# Substitutions in a minibinder against a MaoC-like protein

The target is a MaoC-like domain-containing protein from Geodermatophilaceae.

Target sequence: MPAATVVTGVEETQALAGRTLGTSSWVEVGAERVDRFCAATGTHPPVGPAGPTVPGLLVLSLTTTLMPELLESRGFALSVNYGCDSVRFPAEMPVGGRVRCTATVDAVGVVPGGVQLALTLVFEADGQAEPACVASTVVRRYL

Starting binder sequence: STIKFSKAQLLFYINIYKTLFFKPKKLSPKEQKILEEIAKEYEEQAKEQGFDGIKFKPSSLAQ

Folding the sequences together gives this model.
Amino acid sequence: MPAATVVTGVEETQALAGRTLGTSSWVEVGAERVDRFCAATGTHPPVGPAGPTVPGLLVLSLTTTLMPELLESRGFALSVNYGCDSVRFPAEMPVGGRVRCTATVDAVGVVPGGVQLALTLVFEADGQAEPACVASTVVRRYL
Amino acid sequence: STIKFSKAQLLFYINIYKTLFFKPKKLSPKEQKILEEIAKEYEEQAKEQGFDGIKFKPSSLAQ
């Protein structure tokens, strides 16, 4: 598995603008994870023509699992998931399927106390032509 | 298909996932203050969009 891109401090982080960071390892999204997510969010698992599918918002939430494989930031006291500007779910993926993430740093800006990164995340489902999720996310790193 | 969500809604679902599957991060006083301010911002945004009573745990906002 490729090593994460490592950056230290504001200037190295700014240099990421426009870069594709790579693609994560695969993660399997089984029924237990889907059921726990749906119970906690008060939702029901979707059902497609070939059986149960993974909620799109669960796929988006795998950002927390997969982004550390792609980007390691050093020289900051705190990193924060600051939001998500948009999200699309082009195709549903089956429960039990595998998903991986490719991340591109669209922009890096200076904010009070740190930096802000805008990222495009593409969540590819194994064996599927269209991605399970495409998201524009925002992360802040505070000194 | 495209589904429209507010930033607060999307962050809420991600934070629920973190609460379910990750140990809470231990926060310094500085980190706690920063995350509390951010959590208040998102709780207010959520309330404006009809999600009254939603709370964000500061430790869940950290990566």

Every structure and binding outcome described here comes from computation rather than experiment.

## Trial 1: I14L and E31D

In the starting design, the current lead, Ile14 in the first helix rests on target Leu60, and Glu31 in the second on target Leu78. Should the binder carry I14L and E31D, its predicted affinity will hold roughly steady, so neither is kept. Both contacts survive, and Leu14 also reaches target Thr63. These conservative substitutions probably change the chemistry too little to matter.

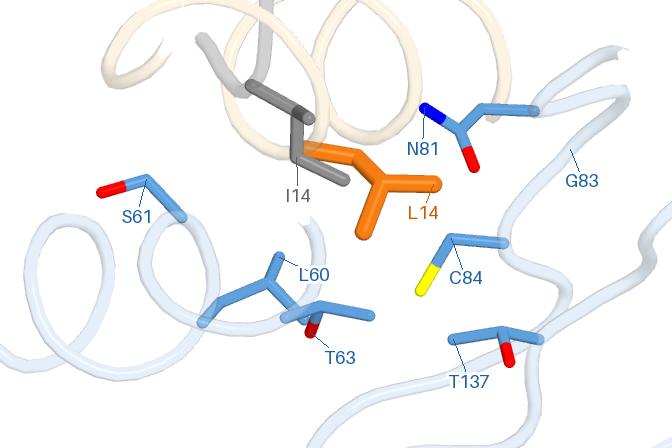
I14L near target Leu60, Thr63 and Asn81, with the old side chain gray, the new one orange and target residues blue. In every panel, a dashed line is a polar contact in that particular model; the discussion ignores those that don't recur across predictions.

## Trial 2: L11N and I38Y

Binder Leu11 touches target Asn81, while Ile38 lies against target Val80, Tyr82 and Tyr142. With L11N and I38Y, the binder is expected to bind less tightly. The variant cannot be placed reliably on the target. Tyrosine may crowd the space that isoleucine fills, or asparagine may sacrifice useful nonpolar surface.

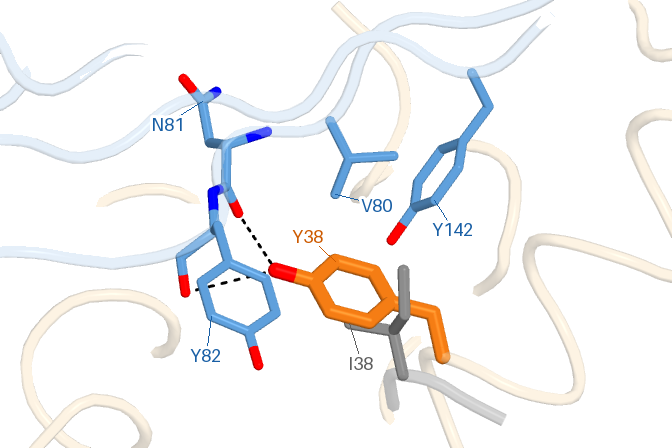
I38Y beside target Val80, Tyr82 and Tyr142.

## Trial 3: F5E, F21M and L61A

Binder Phe5 contacts target Leu57, Phe21 lies along target Arg33 and Arg36, and Leu61 shares a backbone hydrogen bond with target Asn81. After F5E, F21M and L61A, the binder is predicted to hold the target more loosely than the current lead does. Its bound arrangement is uncertain. A charge beside a nonpolar leucine is one plausible cost, though any of the three substitutions could contribute.

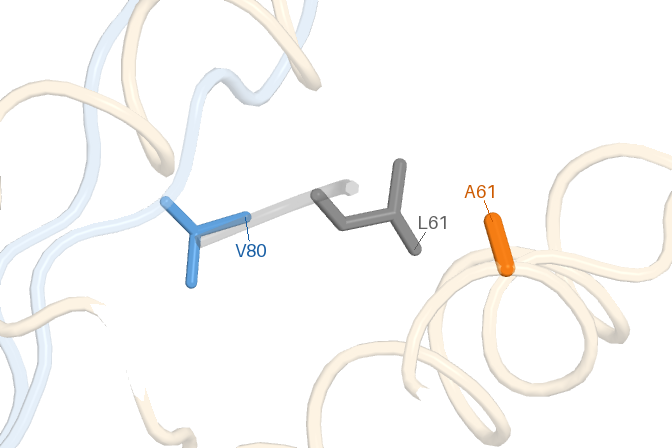
L61A near target Val80, with the variant superimposed on the current lead's pose.

## Trial 4: L10I, L11F and Y42H

Binder Leu10 sits against target Leu60, Cys84 and Val87, and Leu11 against target Asn81. Binder Tyr42 touches target Tyr82 and hydrogen-bonds to its backbone. Our model suggests that L10I, L11F and Y42H together have little effect on recognition of the target, and the current lead stays.

Ile10 loses target Leu60, Phe11 spreads across target residues Asn81 to Cys84, and His42 preserves the hydrogen bond. Gains and losses may cancel.

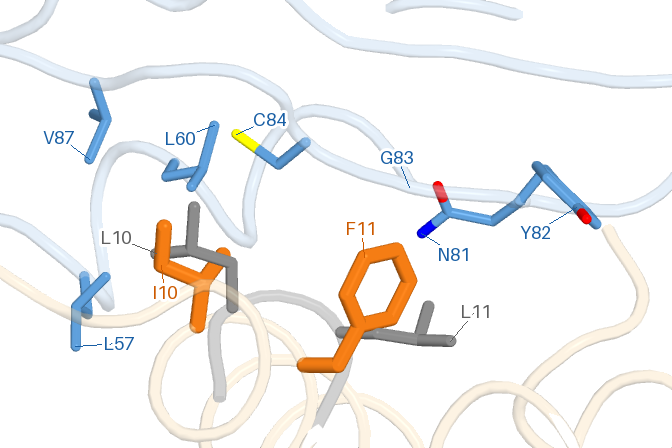
L10I and L11F near target Leu60, Asn81, Cys84 and Val87.

## Trial 5: Y13A and F22H

Tyr13, in the binder's first helix, meets target Phe37, Thr41 and Leu57, while Phe22 in the following loop covers target Thr64 and Thr65. Should the binder carry Y13A and F22H, its predicted affinity will rise. This variant becomes the current lead.

Ala13 keeps only target Leu57, His22 hydrogen-bonds to target Thr64, and binder Phe5 now reaches target Phe89. Histidine may suit the threonine hydroxyls better, and alanine may let the helix settle more comfortably, but their effects cannot be separated.

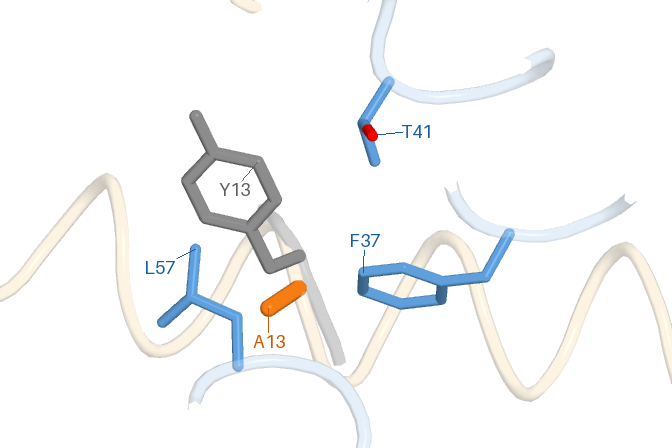
Y13A facing target Phe37, Thr41 and Leu57.

## Trial 6: F5I and F21Y

Binder Phe5 now touches target Leu57 and Phe89, and Phe21 still lies along target Arg33 and Arg36. With F5I and F21Y, the binder is expected to bind far less tightly. No dependable complex emerges. Isoleucine may lack the reach of a ring at position 5, or the added hydroxyl at position 21 may fit poorly.

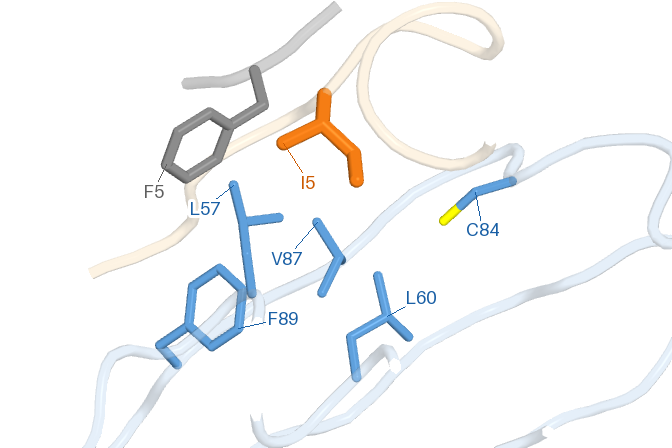
F5I near target Leu57, Val87 and Phe89.

## Trial 7: D52P

Asp52 lies in a binder loop and makes no lasting contact with the target. After D52P, the binder is predicted to hold the target far more tightly than the current lead does, and the substitution is carried forward.

Pro52 makes no lasting contact either, so contacts do not explain the gain. Proline restricts backbone rotation and may favor a loop shape suited to binding.

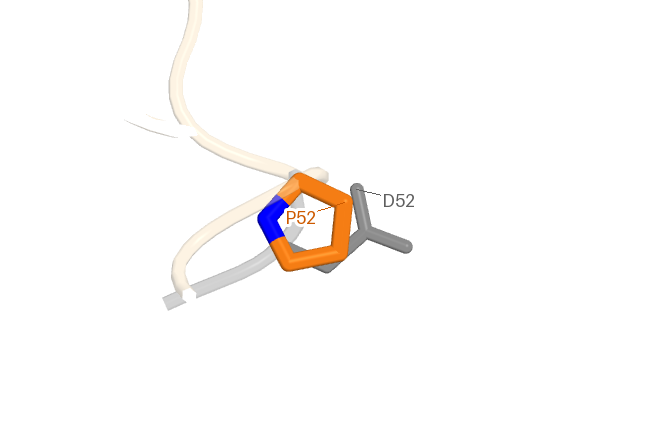
D52P, with no target residue near enough to show.

## Trial 8: A13D and L35E

Binder Ala13 touches target Leu57 and forms a backbone hydrogen bond to target Ser61, while Leu35 in the second helix meets target Leu78. Our model suggests that A13D and L35E greatly hinder recognition of the target. The variant's position is unresolved. Each substitution would put a carboxylate beside a leucine, which probably cannot repay the cost of stripping water from the charge.

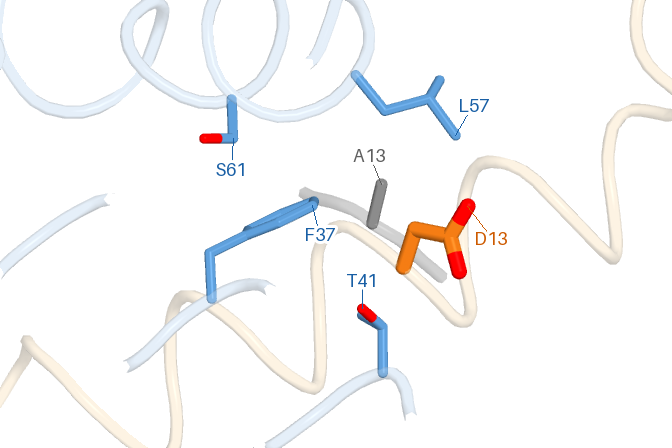
A13D among target Phe37, Thr41, Leu57 and Ser61.

## Trial 9: F5Y, I16K and Y42L

Binder Phe5 contacts target Leu57 and Phe89, and Ile16 contacts target Thr41. Binder Tyr42 leans on target Tyr82 and hydrogen-bonds to the target backbone there and at Asn81. Should the binder carry F5Y, I16K and Y42L, its computed affinity will rise. All three enter the current lead.

Each new residue keeps its packing partners, although Leu42 gives up the hydrogen bonds. Binder Lys7, Ile14 and Ile38 gain packing against target Asp85, Thr63 and Tyr82, respectively. A closer overall fit may outweigh the lost bonds.

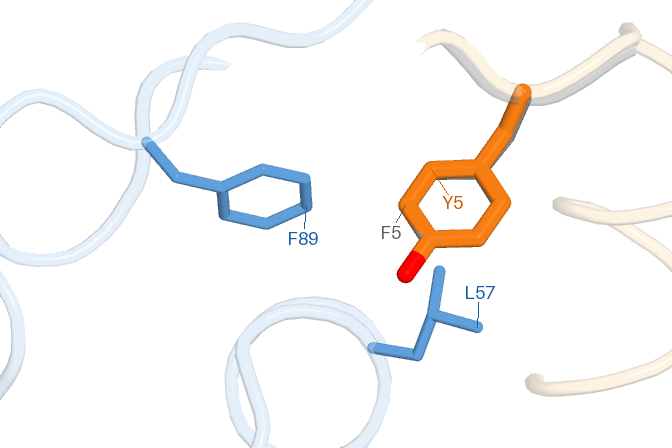
F5Y beside target Leu57 and Phe89.

## Trial 10: K25Q

Lys25, in the loop between the binder's helices, has no regular partner on the target. With K25Q, the binder is expected to bind about as tightly, so lysine stays. Gln25 also finds no partner, which fits the neutral result. Elsewhere, binder Ile38 loses target Tyr142 and binder Gln63 loses a hydrogen bond to target Asn81, apparently at little cost.

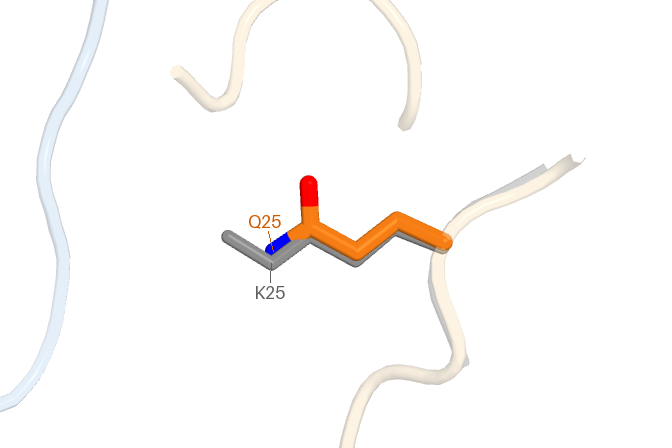
K25Q, with no target residue within drawing distance.

## Trial 11: I3S, N15L and E31Q

Binder Ile3 and Asn15 have no stable target contacts, and Glu31 only grazes target Ala77 and Leu78. After I3S, N15L and E31Q, the modelled binder holds the target more loosely than the current lead does.

Yet Ser3 and Gln31 hydrogen-bond to the target backbone at Val87 and Ala77, respectively, and Leu15 meets target Asn81. Binder Ile14 loses target Thr63, but the contacts offer no clear explanation. Adding contacts need not improve a design.

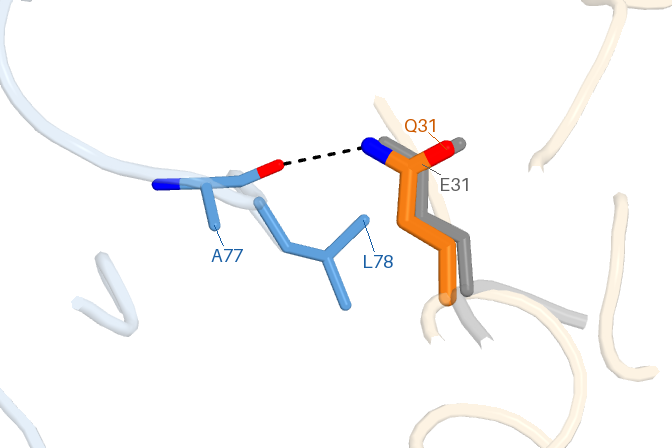
E31Q next to target Ala77 and Leu78.

## Trial 12: A13I and E31A

Binder Ala13 nestles against target Phe37 and Leu57, with its backbone hydrogen bond to target Ser61, while Glu31 brushes target Ala77 and Leu78. Our model suggests that A13I and E31A strongly hinder recognition of the target.

Ile13 adds target Thr41 but loses the hydrogen bond, and Ala31 touches target Leu78. Binder Tyr5, Ile14 and Lys18 lose target Phe89, Thr63 and Thr64, respectively. Bulk at position 13 may displace the first helix, though E31A could share the blame.

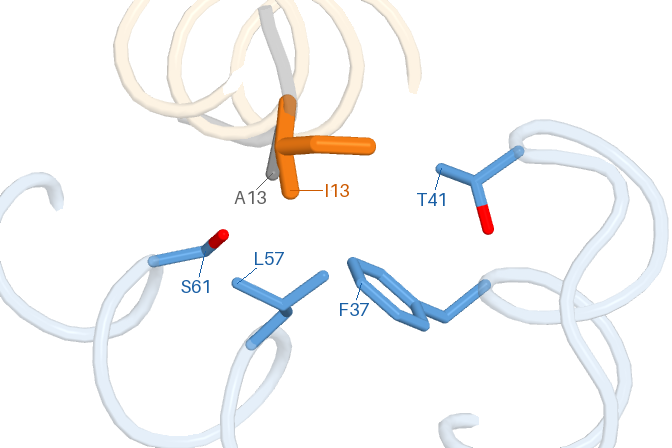
A13I facing target Phe37, Thr41, Leu57 and Ser61.

## Trial 13: T19E, Q45K and Q49D

Of the binder's helical residues Thr19, Gln45 and Gln49, only Gln45 reaches the target, skimming its Tyr82. Should the binder carry T19E, Q45K and Q49D, its predicted affinity will fall.

None of the new residues engages the target steadily. Binder Leu11 gains target Asn81, while Lys18 loses target Thr64. These shifts explain little, and altered charge or helix stability may be responsible.

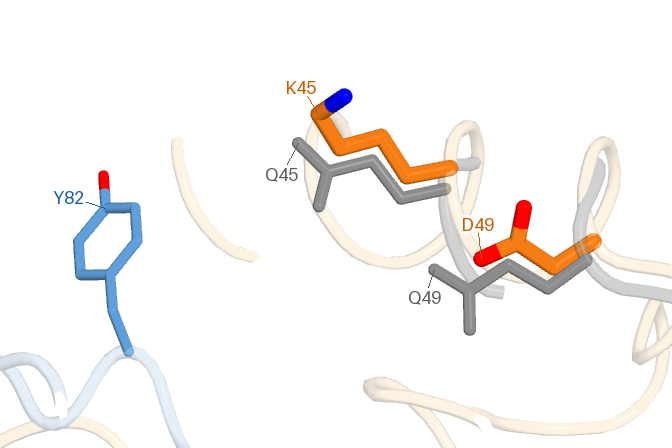
Q45K and Q49D, shown with target Tyr82.

## Trial 14: K7Y and A13W

Binder Lys7 forms a salt bridge with target Asp85, and Ala13 sits close to target Phe37, Leu57 and Ser61. With K7Y and A13W, the binder is expected to bind much less tightly. The model gives no trustworthy placement. Tyrosine cannot maintain the salt bridge, and tryptophan is probably too bulky for the close approach that alanine allows.

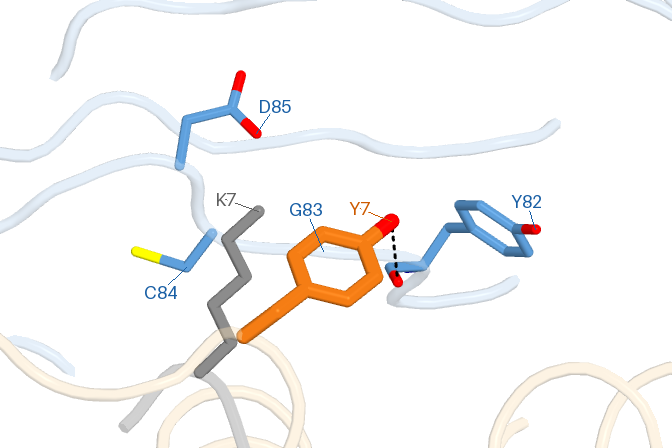
K7Y near target Cys84 and Asp85.

## Trial 15: L42A and L61F

Binder Leu42 touches target Tyr82, and Leu61 pairs its backbone with that of target Asn81. After L42A and L61F, the binder is predicted to hold the target more tightly than the current lead does. Both substitutions are kept.

Ala42 has no lasting target contact, Phe61 retains the backbone bond, and binder Ile34 gains target Tyr142. The contacts leave the cause unclear, although alanine's preference for helices may help.

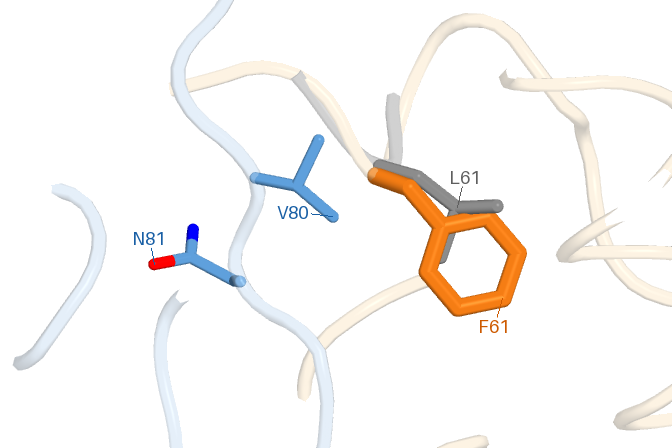
L61F beside target Val80 and Asn81.

## Trial 16: Y5L, Q32E and I38V

Binder Tyr5 spans target Leu57 and Phe89, Gln32 has no steady partner, and Ile38 meets target Val80, Tyr82 and Tyr142. Our model suggests that Y5L, Q32E and I38V hinder recognition of the target, so the current lead stands.

Leu5 retains only target Leu57, Val38 retains only target Tyr82, and Glu32 remains unengaged. The smaller side chains probably leave these nonpolar patches underfilled.

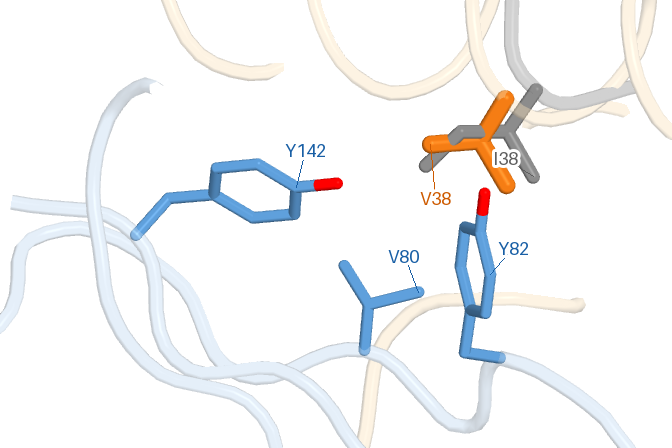
I38V near target Val80, Tyr82 and Tyr142.

## What this target wants from a binder

The best design comes from trial 15 and carries F5Y, Y13A, I16K, F22H, Y42A, D52P and L61F. It is predicted to bind far better than the starting design, with a confidently modelled interface.

Final binder sequence: STIKYSKAQLLFAINKYKTLFHKPKKLSPKEQKILEEIAKEAEEQAKEQGFPGIKFKPSSFAQ

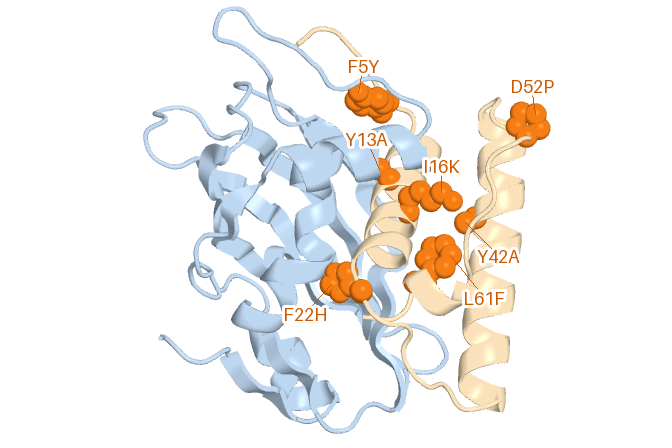
The final complex, with the target pale blue, the binder pale orange and side chains that differ from the start as orange spheres.

Around the binder's first helix, the predictions favor an aromatic ring at position 5 against target Leu57 and Phe89, aliphatic residues at 10 and 14, and a small alanine at 13. They also favor keeping Lys7 for target Asp85, Phe21 for target Arg33 and Arg36, and a hydrogen-bonding histidine at 22 for target Thr64 and Thr65. Binder Tyr17 and Leu20 also sit in the interface but remain untested.

In the second helix, the favored designs set nonpolar Ile34, Leu35 and Ile38 against target Leu78, Val80, Tyr82 and Tyr142, while position 42 needs no hydrogen bond. Binder Phe61 and Gln63 pair with the target backbone at Asn81 and Ser79. Away from the interface, proline at binder position 52 is the only gain traced to a single substitution.

The predictions disfavor acidic residues at binder positions 5, 13 and 35, bulk at 13, loss of the ring at 5, and either tyrosine or valine at 38. These cautions are inferences, because each such substitution is tested alongside others.